# Changing a minibinder against a Leptospira DUF6968 protein

The target is a DUF6968 domain-containing protein from Leptospira.

Target sequence: MKQQYKLGTVIAERELSLKVGRKKQTVLIRIGKPKISNDPKMDWYCPFQISKIGLDTIKAAHGIDSIQALLLAMKMIEAILVHFQKSNPGKLTWLNQEYLGFPLPETLETNLRKERVWRKTFKKKSVSAKRTDKK

Starting binder sequence: MTELEQVVEALREDLRLLRESGEVDEDILDGVERSIDILEEIEDDEEAQEIIEILRAFFSHGYGTSEEGIEAFYLLVYAIERFLDMVARRAAQ

In silico complex, binder last:
Amino acid sequence: MKQQYKLGTVIAERELSLKVGRKKQTVLIRIGKPKISNDPKMDWYCPFQISKIGLDTIKAAHGIDSIQALLLAMKMIEAILVHFQKSNPGKLTWLNQEYLGFPLPETLETNLRKERVWRKTFKKKSVSAKRTDKK
Amino acid sequence: MTELEQVVEALREDLRLLRESGEVDEDILDGVERSIDILEEIEDDEEAQEIIEILRAFFSHGYGTSEEGIEAFYLLVYAIERFLDMVARRAAQ
């Protein structure tokens, strides 16, 4: 059995609204202070918790330093929320908007696999050449 | 050997390679993507599906945008270990 992460000191929070029919409930996202990992290969981790949607376990993202771990935690939060919205009834909003404000694009169904195939099949010159998504 | 057992063995090998090298190459990425394609069809457990979605988001958005694949390394090791731990817990019960 593997260790569970602890949330520790909460450094950021966000409330989302989940509306199912007439029922409305709060979904609480908490991000804990990044910490050095006990695993020497995993460097830093940033713990987080998404409450009240069924899986309240504390999860973590790892990174080379506290900033990268924090960034990756926010990306993981978005991925989990998108999965939840695909798999469950109701509408998840932030400030009455479907844009939840985390760093992943809203179109998570953008298919990196399709882009790989498209790139391999020789792309014709593009007027609106895609800007790199790297930082 | 079942389809699940085959995927578990492939992921164990991927994890071993990741931890030994500290790097992610295209073969590991391709292998993990194939594994999650299979797991999406055979795993109904919510914990498993959550792990699969984390991995799917990685492949959709390219978390490993770094040339060294540093972000990919951390995500893959985390997700694979959580999945393998879940499988081990099931087998122990």

Every structure here is predicted, and every binding outcome is computed from those structures rather than measured.

## Trial 1: D37E, F58Y and Y78W

Is predicted binding gained or reduced with D37E, F58Y and Y78W?

Result: Greatly reduced, so the starting design remains the parent sequence. The binder's Tyr78, on helix 4, rests against target Tyr5, Ala60, His62 and Met76, while its Asp37 and Phe58 make no lasting contact. The variant cannot be placed reliably on the target. Tryptophan may be too bulky for the tyrosine's site, although the three changes cannot be separated.

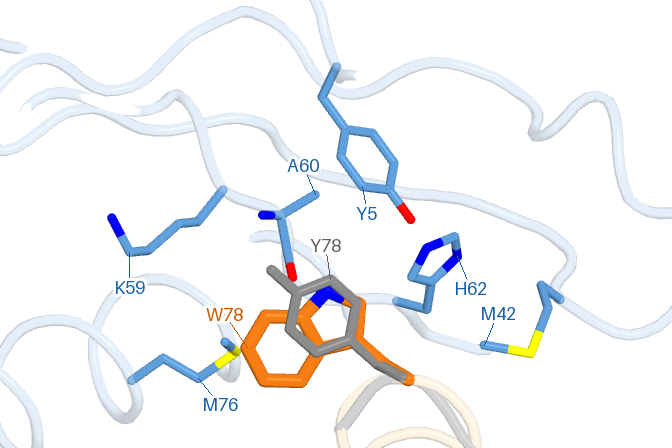
Y78W overlaid on the parent's pose, with the old side chain gray, the new one orange, and target residues including Tyr5, His62 and Met76 blue. Only one of the repeated predictions is pictured each time, with dashes for its possible hydrogen bonds; the discussion ignores those that don't recur across predictions.

## Trial 2: E50D

Does E50D undermine the parent sequence's predicted hold on the target?

Result: Yes, severely. Glu50, on binder helix 3, forms a salt bridge with target Lys59 and touches Leu55 and Ile80. Aspartate keeps the charge but is one carbon shorter. Reach may matter in this particular sequence, but no dependable model of the complex emerges to confirm it.

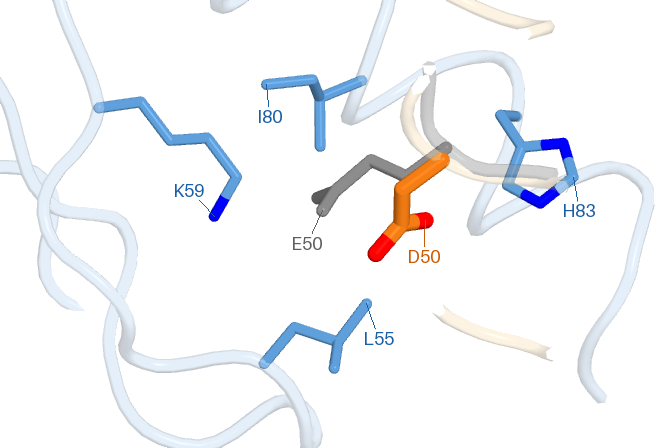
E50D overlaid on the parent's pose, near target Leu55, Lys59 and Ile80.

## Trial 3: F73L, V77L and R82L

Is the binder expected to bind worse than the parent sequence after F73L, V77L and R82L?

Result: Yes, worse. On binder helix 4, Val77 leans on target Met42, Phe73 grazes target Lys41 and Met42, and Arg82 just reaches target Tyr5. With three leucines, the binding position becomes uncertain. They may fit this surface poorly despite being hydrophobic.

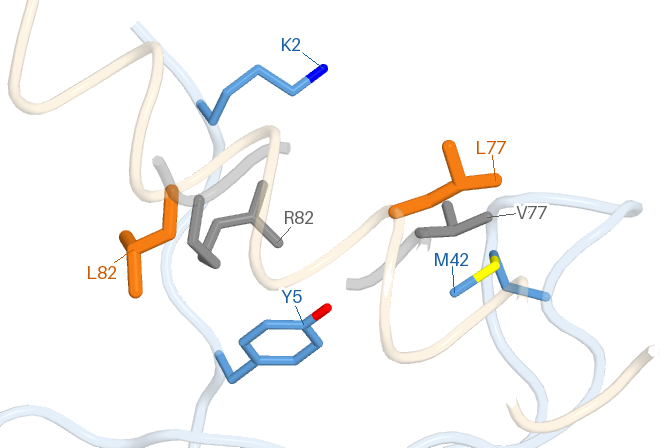
R82L and V77L overlaid on the parent's pose, near target Lys2, Tyr5 and Met42.

## Trial 4: F58Y, H61L and Y74Q

Is the effect of F58Y, H61L and Y74Q on computed affinity positive, negative or null?

Result: Strongly negative. Tyr74, on binder helix 4, hydrogen-bonds to target Asp43 and lies against Met42, His62, Gly63 and Ile64. Binder His61 touches target Pro105, while binder Phe58 has no regular partner. No reliable complex is predicted. Losing the broad tyrosine ring is a plausible cause, though the other changes may contribute.

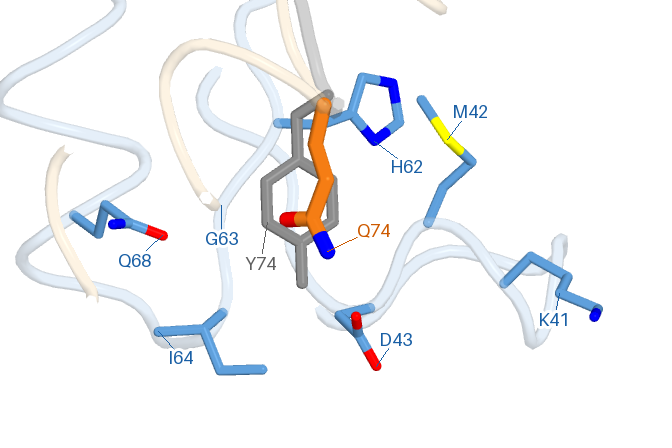
Y74Q overlaid on the parent's pose, near target Met42, Asp43, His62 and Ile64.

## Trial 5: H61S and G62L

With H61S and G62L, would the binder be expected to hold the target more firmly?

Result: No, far less firmly. Binder His61 ends helix 3 beside target Pro105, and binder Gly62 starts the next loop without a stable contact. The variant's placement is uncertain. Glycine allows backbone turns that leucine disfavors, so the loop may be strained.

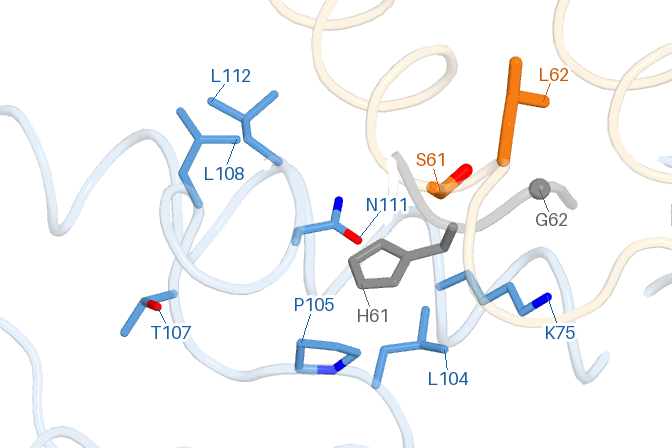
H61S and G62L, with target Lys75, Pro105 and Leu108.

## Trial 6: R19E and E53Y

After R19E and E53Y, does the modelled binder bind more or less avidly?

Result: Much less avidly, it seems. Arg19, on binder helix 1, makes a salt bridge with target Asp39 and a backbone hydrogen bond with Lys41. Binder Glu53 lies against target His83. The variant has no convincing docked position. Glutamate at 19 could repel Asp39, but its effect is not isolated.

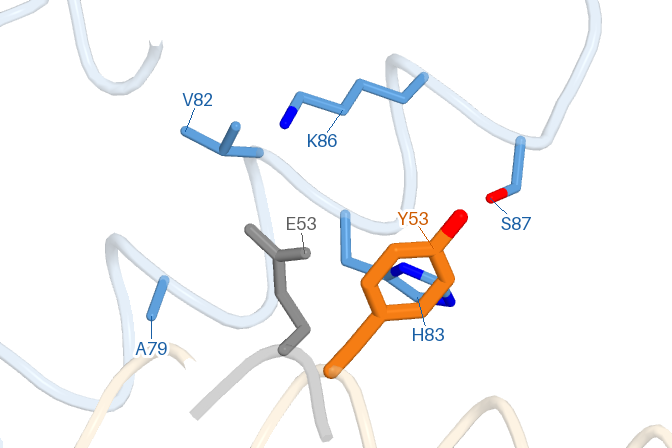
E53Y overlaid on the parent's pose, near target Val82, His83 and Lys86.

## Trial 7: R89E

Is predicted binding gained or reduced with R89E?

Result: Sharply reduced. Arg89, late in binder helix 4, has no persistent contact with the target, yet reversing its charge leaves the complex poorly defined. The contacts do not explain this. Extra negative charge on an already acidic binder is one possibility.

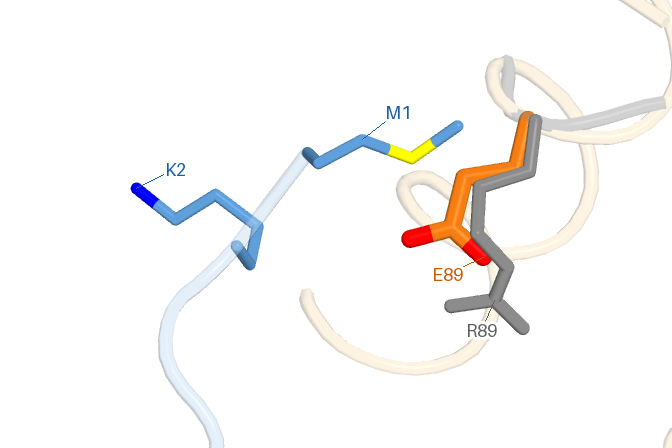
R89E overlaid on the parent's pose, with target Met1 and Lys2.

## Trial 8: E53D, S60D and Y63R

Do E53D, S60D and Y63R undermine the parent sequence's predicted binding?

Result: Yes, badly. On binder helix 3, Glu53 meets target His83 and Ser60 brushes target Leu108. The binder's loop residue Tyr63 skims target Lys75 and Met76. The variant cannot be docked with confidence. Arginine near Lys75 might be repelled, or the shorter acid at 53 might lose its contact.

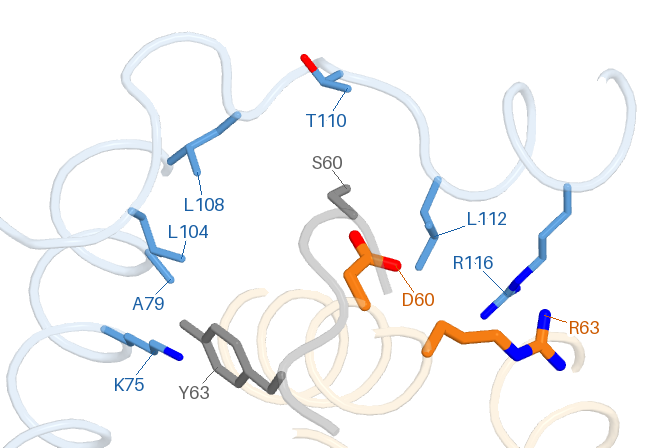
Y63R and S60D overlaid on the parent's pose, near target Lys75, Ala79 and Leu108.

## Trial 9: E50D and E67F

Is the binder expected to bind worse than the parent sequence after E50D and E67F?

Result: No, far better, and both changes enter the parent sequence. The binder shifts, and its Asp50 keeps the salt bridge to target Lys59 while adding a hydrogen bond to the Leu55 backbone. Binder Arg56, His61 and Tyr78 gain contacts with target His83, Val82 and Lys59, respectively, while binder Glu53 leaves His83.

Since E50D alone fares poorly, E67F makes the difference in this pairing. Yet Phe67, in a binder loop, has no consistent target contact in this model. It may act indirectly, by reshaping the loop or removing a negative charge.

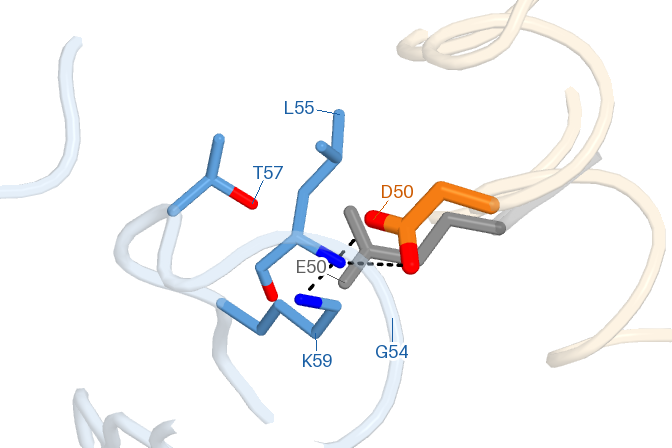
E50D with the old binder overlaid on the new pose, near target Leu55 and Lys59.

## Trial 10: H61G, F73L and V77A

Is the effect of H61G, F73L and V77A on predicted affinity positive, negative or null?

Result: Very negative. In the parent sequence, His61 now lies against target Val82, His83 and Lys86. Binder Val77 contacts target Met42, which binder Phe73 also brushes. Shrinking all three leaves no trustworthy model of the complex, perhaps because packing is lost and glycine loosens the end of helix 3.

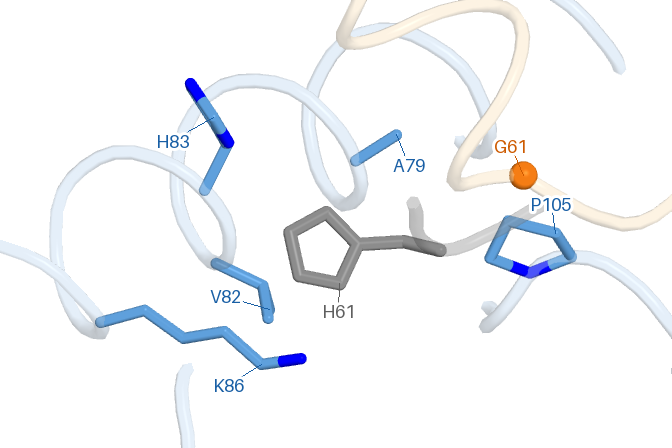
H61G overlaid on the parent's pose, near target Val82, His83 and Lys86.

## Trial 11: L75F

With L75F, would the binder be expected to hold the target more firmly?

Result: Yes, more firmly, and the change is kept. At this position on binder helix 4, both leucine and phenylalanine press against target Met76. The partner is the same, so the gain may come from the larger aromatic face fitting the methionine more closely.

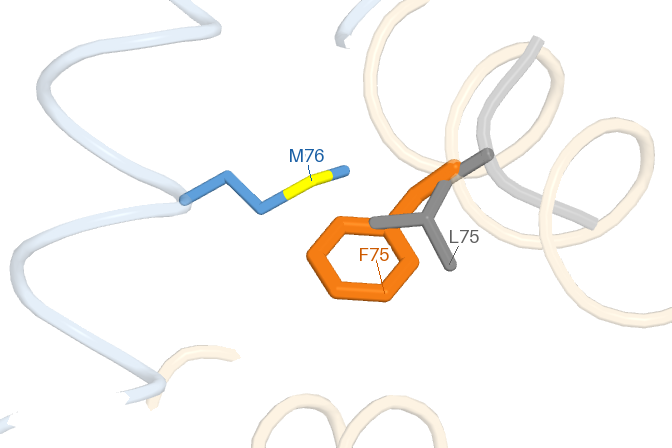
L75F beside target Met76.

## Trial 12: H61S, G69P and V77A

After H61S, G69P and V77A, does the modelled binder bind more or less avidly?

Result: More avidly, it seems, and all three carry forward. Binder His61, by now hydrogen-bonded to target Glu78 and touching Ala79 and Val82, becomes a serine that only grazes Ala79 and Pro105. Binder Ala77 retains valine's contact with target Met42. Elsewhere, binder Arg19, Ala57 and Glu71 gain packing against target Lys41, Ile80 and Lys75, respectively, while binder Arg82 loses a hydrogen bond to target Tyr5.

The binder's Pro69 makes no lasting contact but may stiffen the start of helix 4. No single change can take the credit, though H61S and V77A are evidently tolerated here despite appearing in earlier losing combinations.

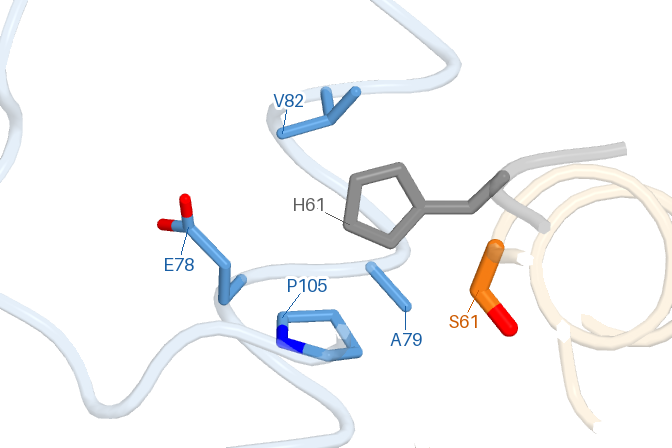
H61S, with target Glu78, Ala79, Val82 and Pro105.

## Trial 13: S61G

Is predicted binding gained or reduced with S61G?

Result: Reduced. Binder Ser61 lightly touches target Ala79 and Pro105, and glycine makes similarly faint contact with Ala79, Val82 and His83. Binder Ser60 even gains a hydrogen bond to target His83. The contacts offer little explanation, but glycine may fray the end of the helix.

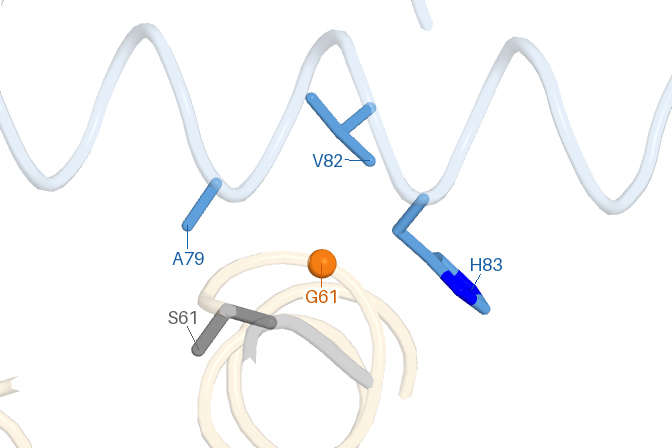
S61G with the old binder overlaid on the new pose, near target Ala79, Val82 and His83.

## Trial 14: D50L, E53N and A57S

Do D50L, E53N and A57S undermine the parent sequence's computed grip?

Result: Yes, greatly. All three sit on binder helix 3. Asp50 bonds to target Lys59 and the Leu55 backbone, Glu53 now hydrogen-bonds to target His83, and Ala57 nestles against target Ala79, Ile80 and His83. The variant has no reliable placement, possibly because it disrupts polar links while putting a hydroxyl into a largely nonpolar spot.

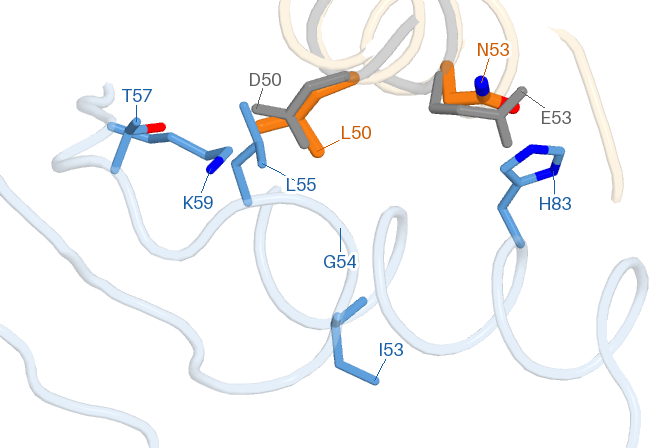
D50L and E53N overlaid on the parent's pose, near target Leu55, Lys59 and His83.

## Trial 15: S61A, S66D and Y74H

Is the binder expected to bind worse than the parent sequence after S61A, S66D and Y74H?

Result: Yes, far worse. Binder His74 keeps only target His62, losing tyrosine's packing with Met42 and Gly63 and its hydrogen bonds to Asp43 and the Ile64 backbone. The binder shifts, and its Arg19 separates from target Asp39 and Lys41. Binder Ala61 still grazes target Ala79, and binder Asp66 keeps the backbone hydrogen bond to target Lys75. That makes Y74H the likeliest cause, though it is not tested alone.

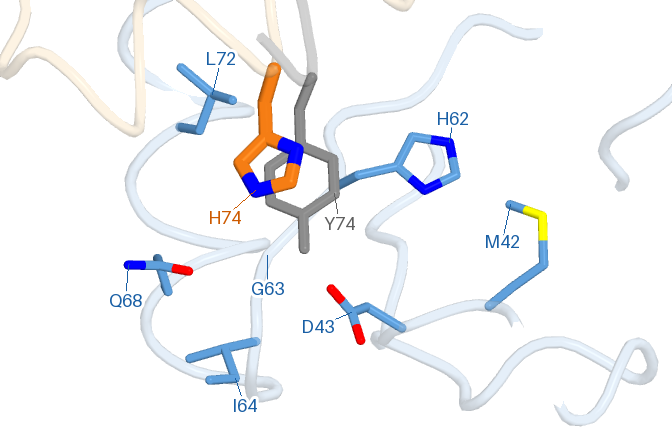
Y74H, with target Met42, Asp43, His62 and Ile64.

## Trial 16: D50L, I70Y and F75Y

Is the effect of D50L, I70Y and F75Y on modelled affinity positive, negative or null?

Result: Negative. Binder Leu50 still touches target Leu55 but cannot make aspartate's hydrogen bond or salt bridge, and binder Glu53 loses its hydrogen bond to target His83. On binder helix 4, Tyr70 meets target Gln68 more fully than isoleucine does, and Tyr75 stays against target Met76. The lost polar bonds probably outweigh the added packing.

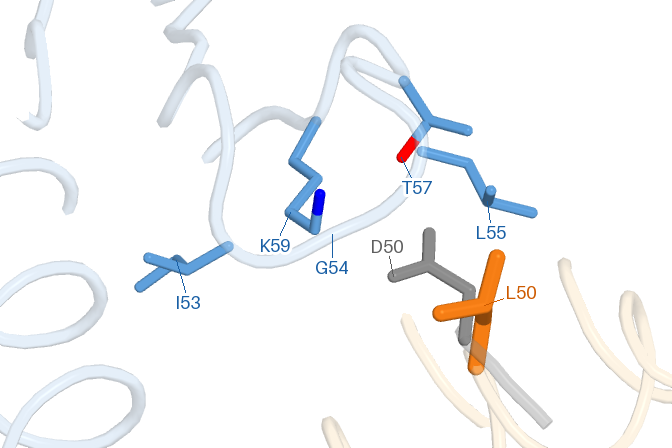
D50L, with target Leu55, Thr57 and Lys59.

## Trial 17: D50E and T65V

With D50E and T65V, would the binder be expected to hold the target more firmly?

Result: No, less firmly. Binder Glu50 preserves the bonds to target Lys59 and the Leu55 backbone. In the binder's loop, Val65 loses threonine's glancing contacts with target Glu106 and Asn111. These small differences do not settle the cause: the longer acid may fit less comfortably here, or the loop may prefer a polar residue.

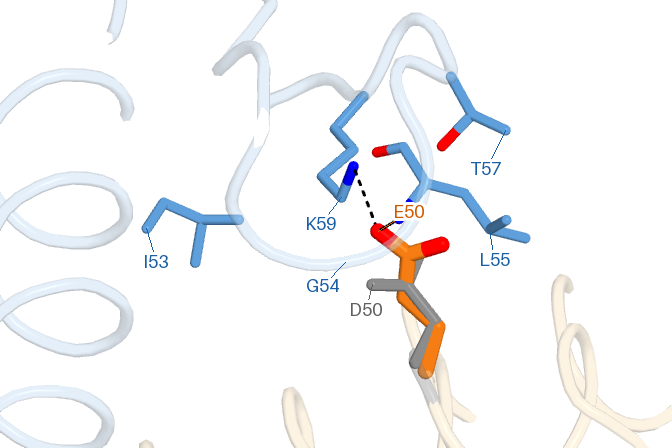
D50E, with target Gly54, Leu55 and Lys59.

## Trial 18: S66D and F67E

After S66D and F67E, does the modelled binder bind more or less avidly?

Result: Less avidly, it seems. In the parent sequence's loop, Ser66 makes a backbone hydrogen bond with target Lys75, and Phe67 now rests on target Leu72 and Lys75. Neither acidic replacement keeps a stable contact. The binder moves, and its Glu53 and Glu71 lose packing against target His83 and Lys75, respectively. This fits a preference for a nonpolar ring at 67, although S66D may share the responsibility.

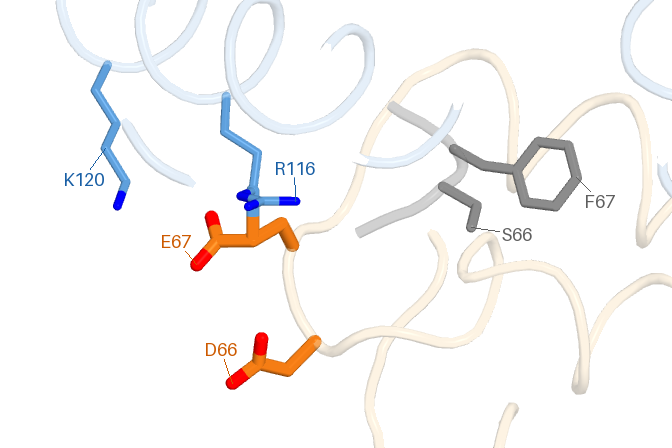
F67E and S66D with the old binder overlaid on the new pose, with target Arg116 and Lys120.

## Trial 19: R82L

Is predicted binding gained or reduced with R82L?

Result: Greatly reduced. Arg82, on binder helix 4, lies against target Tyr5, and leucine loses that contact. Binder Arg19 also loses its links to target Asp39 and Lys41, while binder Ser60 gains a hydrogen bond to target His83. Arginine's long, positively charged side chain suits an aromatic partner and may steady this side of the interface.

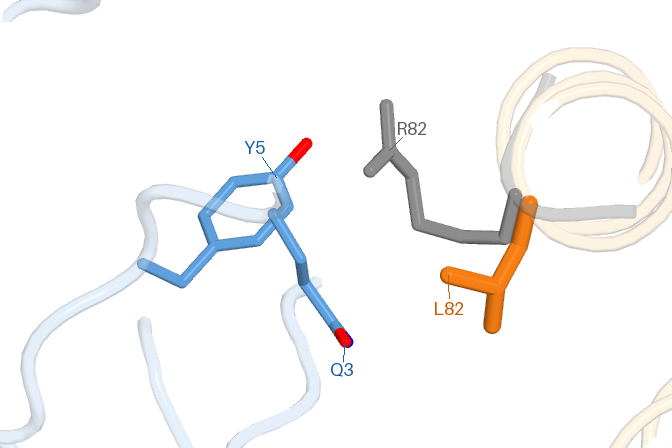
R82L, with target Gln3 and Tyr5.

## The resulting design

The best design comes from trial 12 and carries E50D, H61S, E67F, G69P, L75F and V77A. It is predicted to bind far better than the start, and its interface is modelled with confidence.

Final sequence: MTELEQVVEALREDLRLLRESGEVDEDILDGVERSIDILEEIEDDEEAQDIIEILRAFFSSGYGTSFEPIEAFYFLAYAIERFLDMVARRAAQ

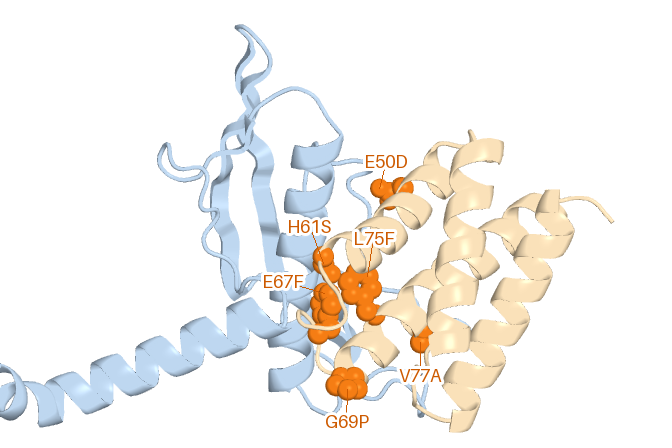
The whole final complex, with the target pale blue, the binder pale orange and side chains that differ from the start as orange spheres.

## What does this target want from a binder?

The predictions favor an aromatic face on binder helix 4. Tyr74 packs among target Met42, His62 and Gly63 while hydrogen-bonding to Asp43 and the Ile64 backbone. Binder Tyr78 spans target Tyr5, Lys59, Ala60, His62 and Met76. Single changes give the clearest support to binder Phe75 against target Met76 and binder Arg82 against target Tyr5. Alanine suffices at binder position 77 in the final sequence.

Around that face, the models favor polar anchors: binder Arg19 with target Asp39, binder Glu53 with target His83, binder Glu71 with target Lys75, and binder Asp50 with target Lys59 and the Leu55 backbone. Asp50 does well only in designs that also carry Phe67, whose ring ends up against target Leu72 and Lys75. The binder's small Ala57 fits against target Ala79 and Ile80.

The predictions argue against glycine at binder position 61, leucine at 82 and glutamate at 89. Less certainly, because the changes come in groups, they also disfavor replacing Tyr74 or Tyr78, removing the acid at 50, reversing the charge at 19, or making both 66 and 67 acidic.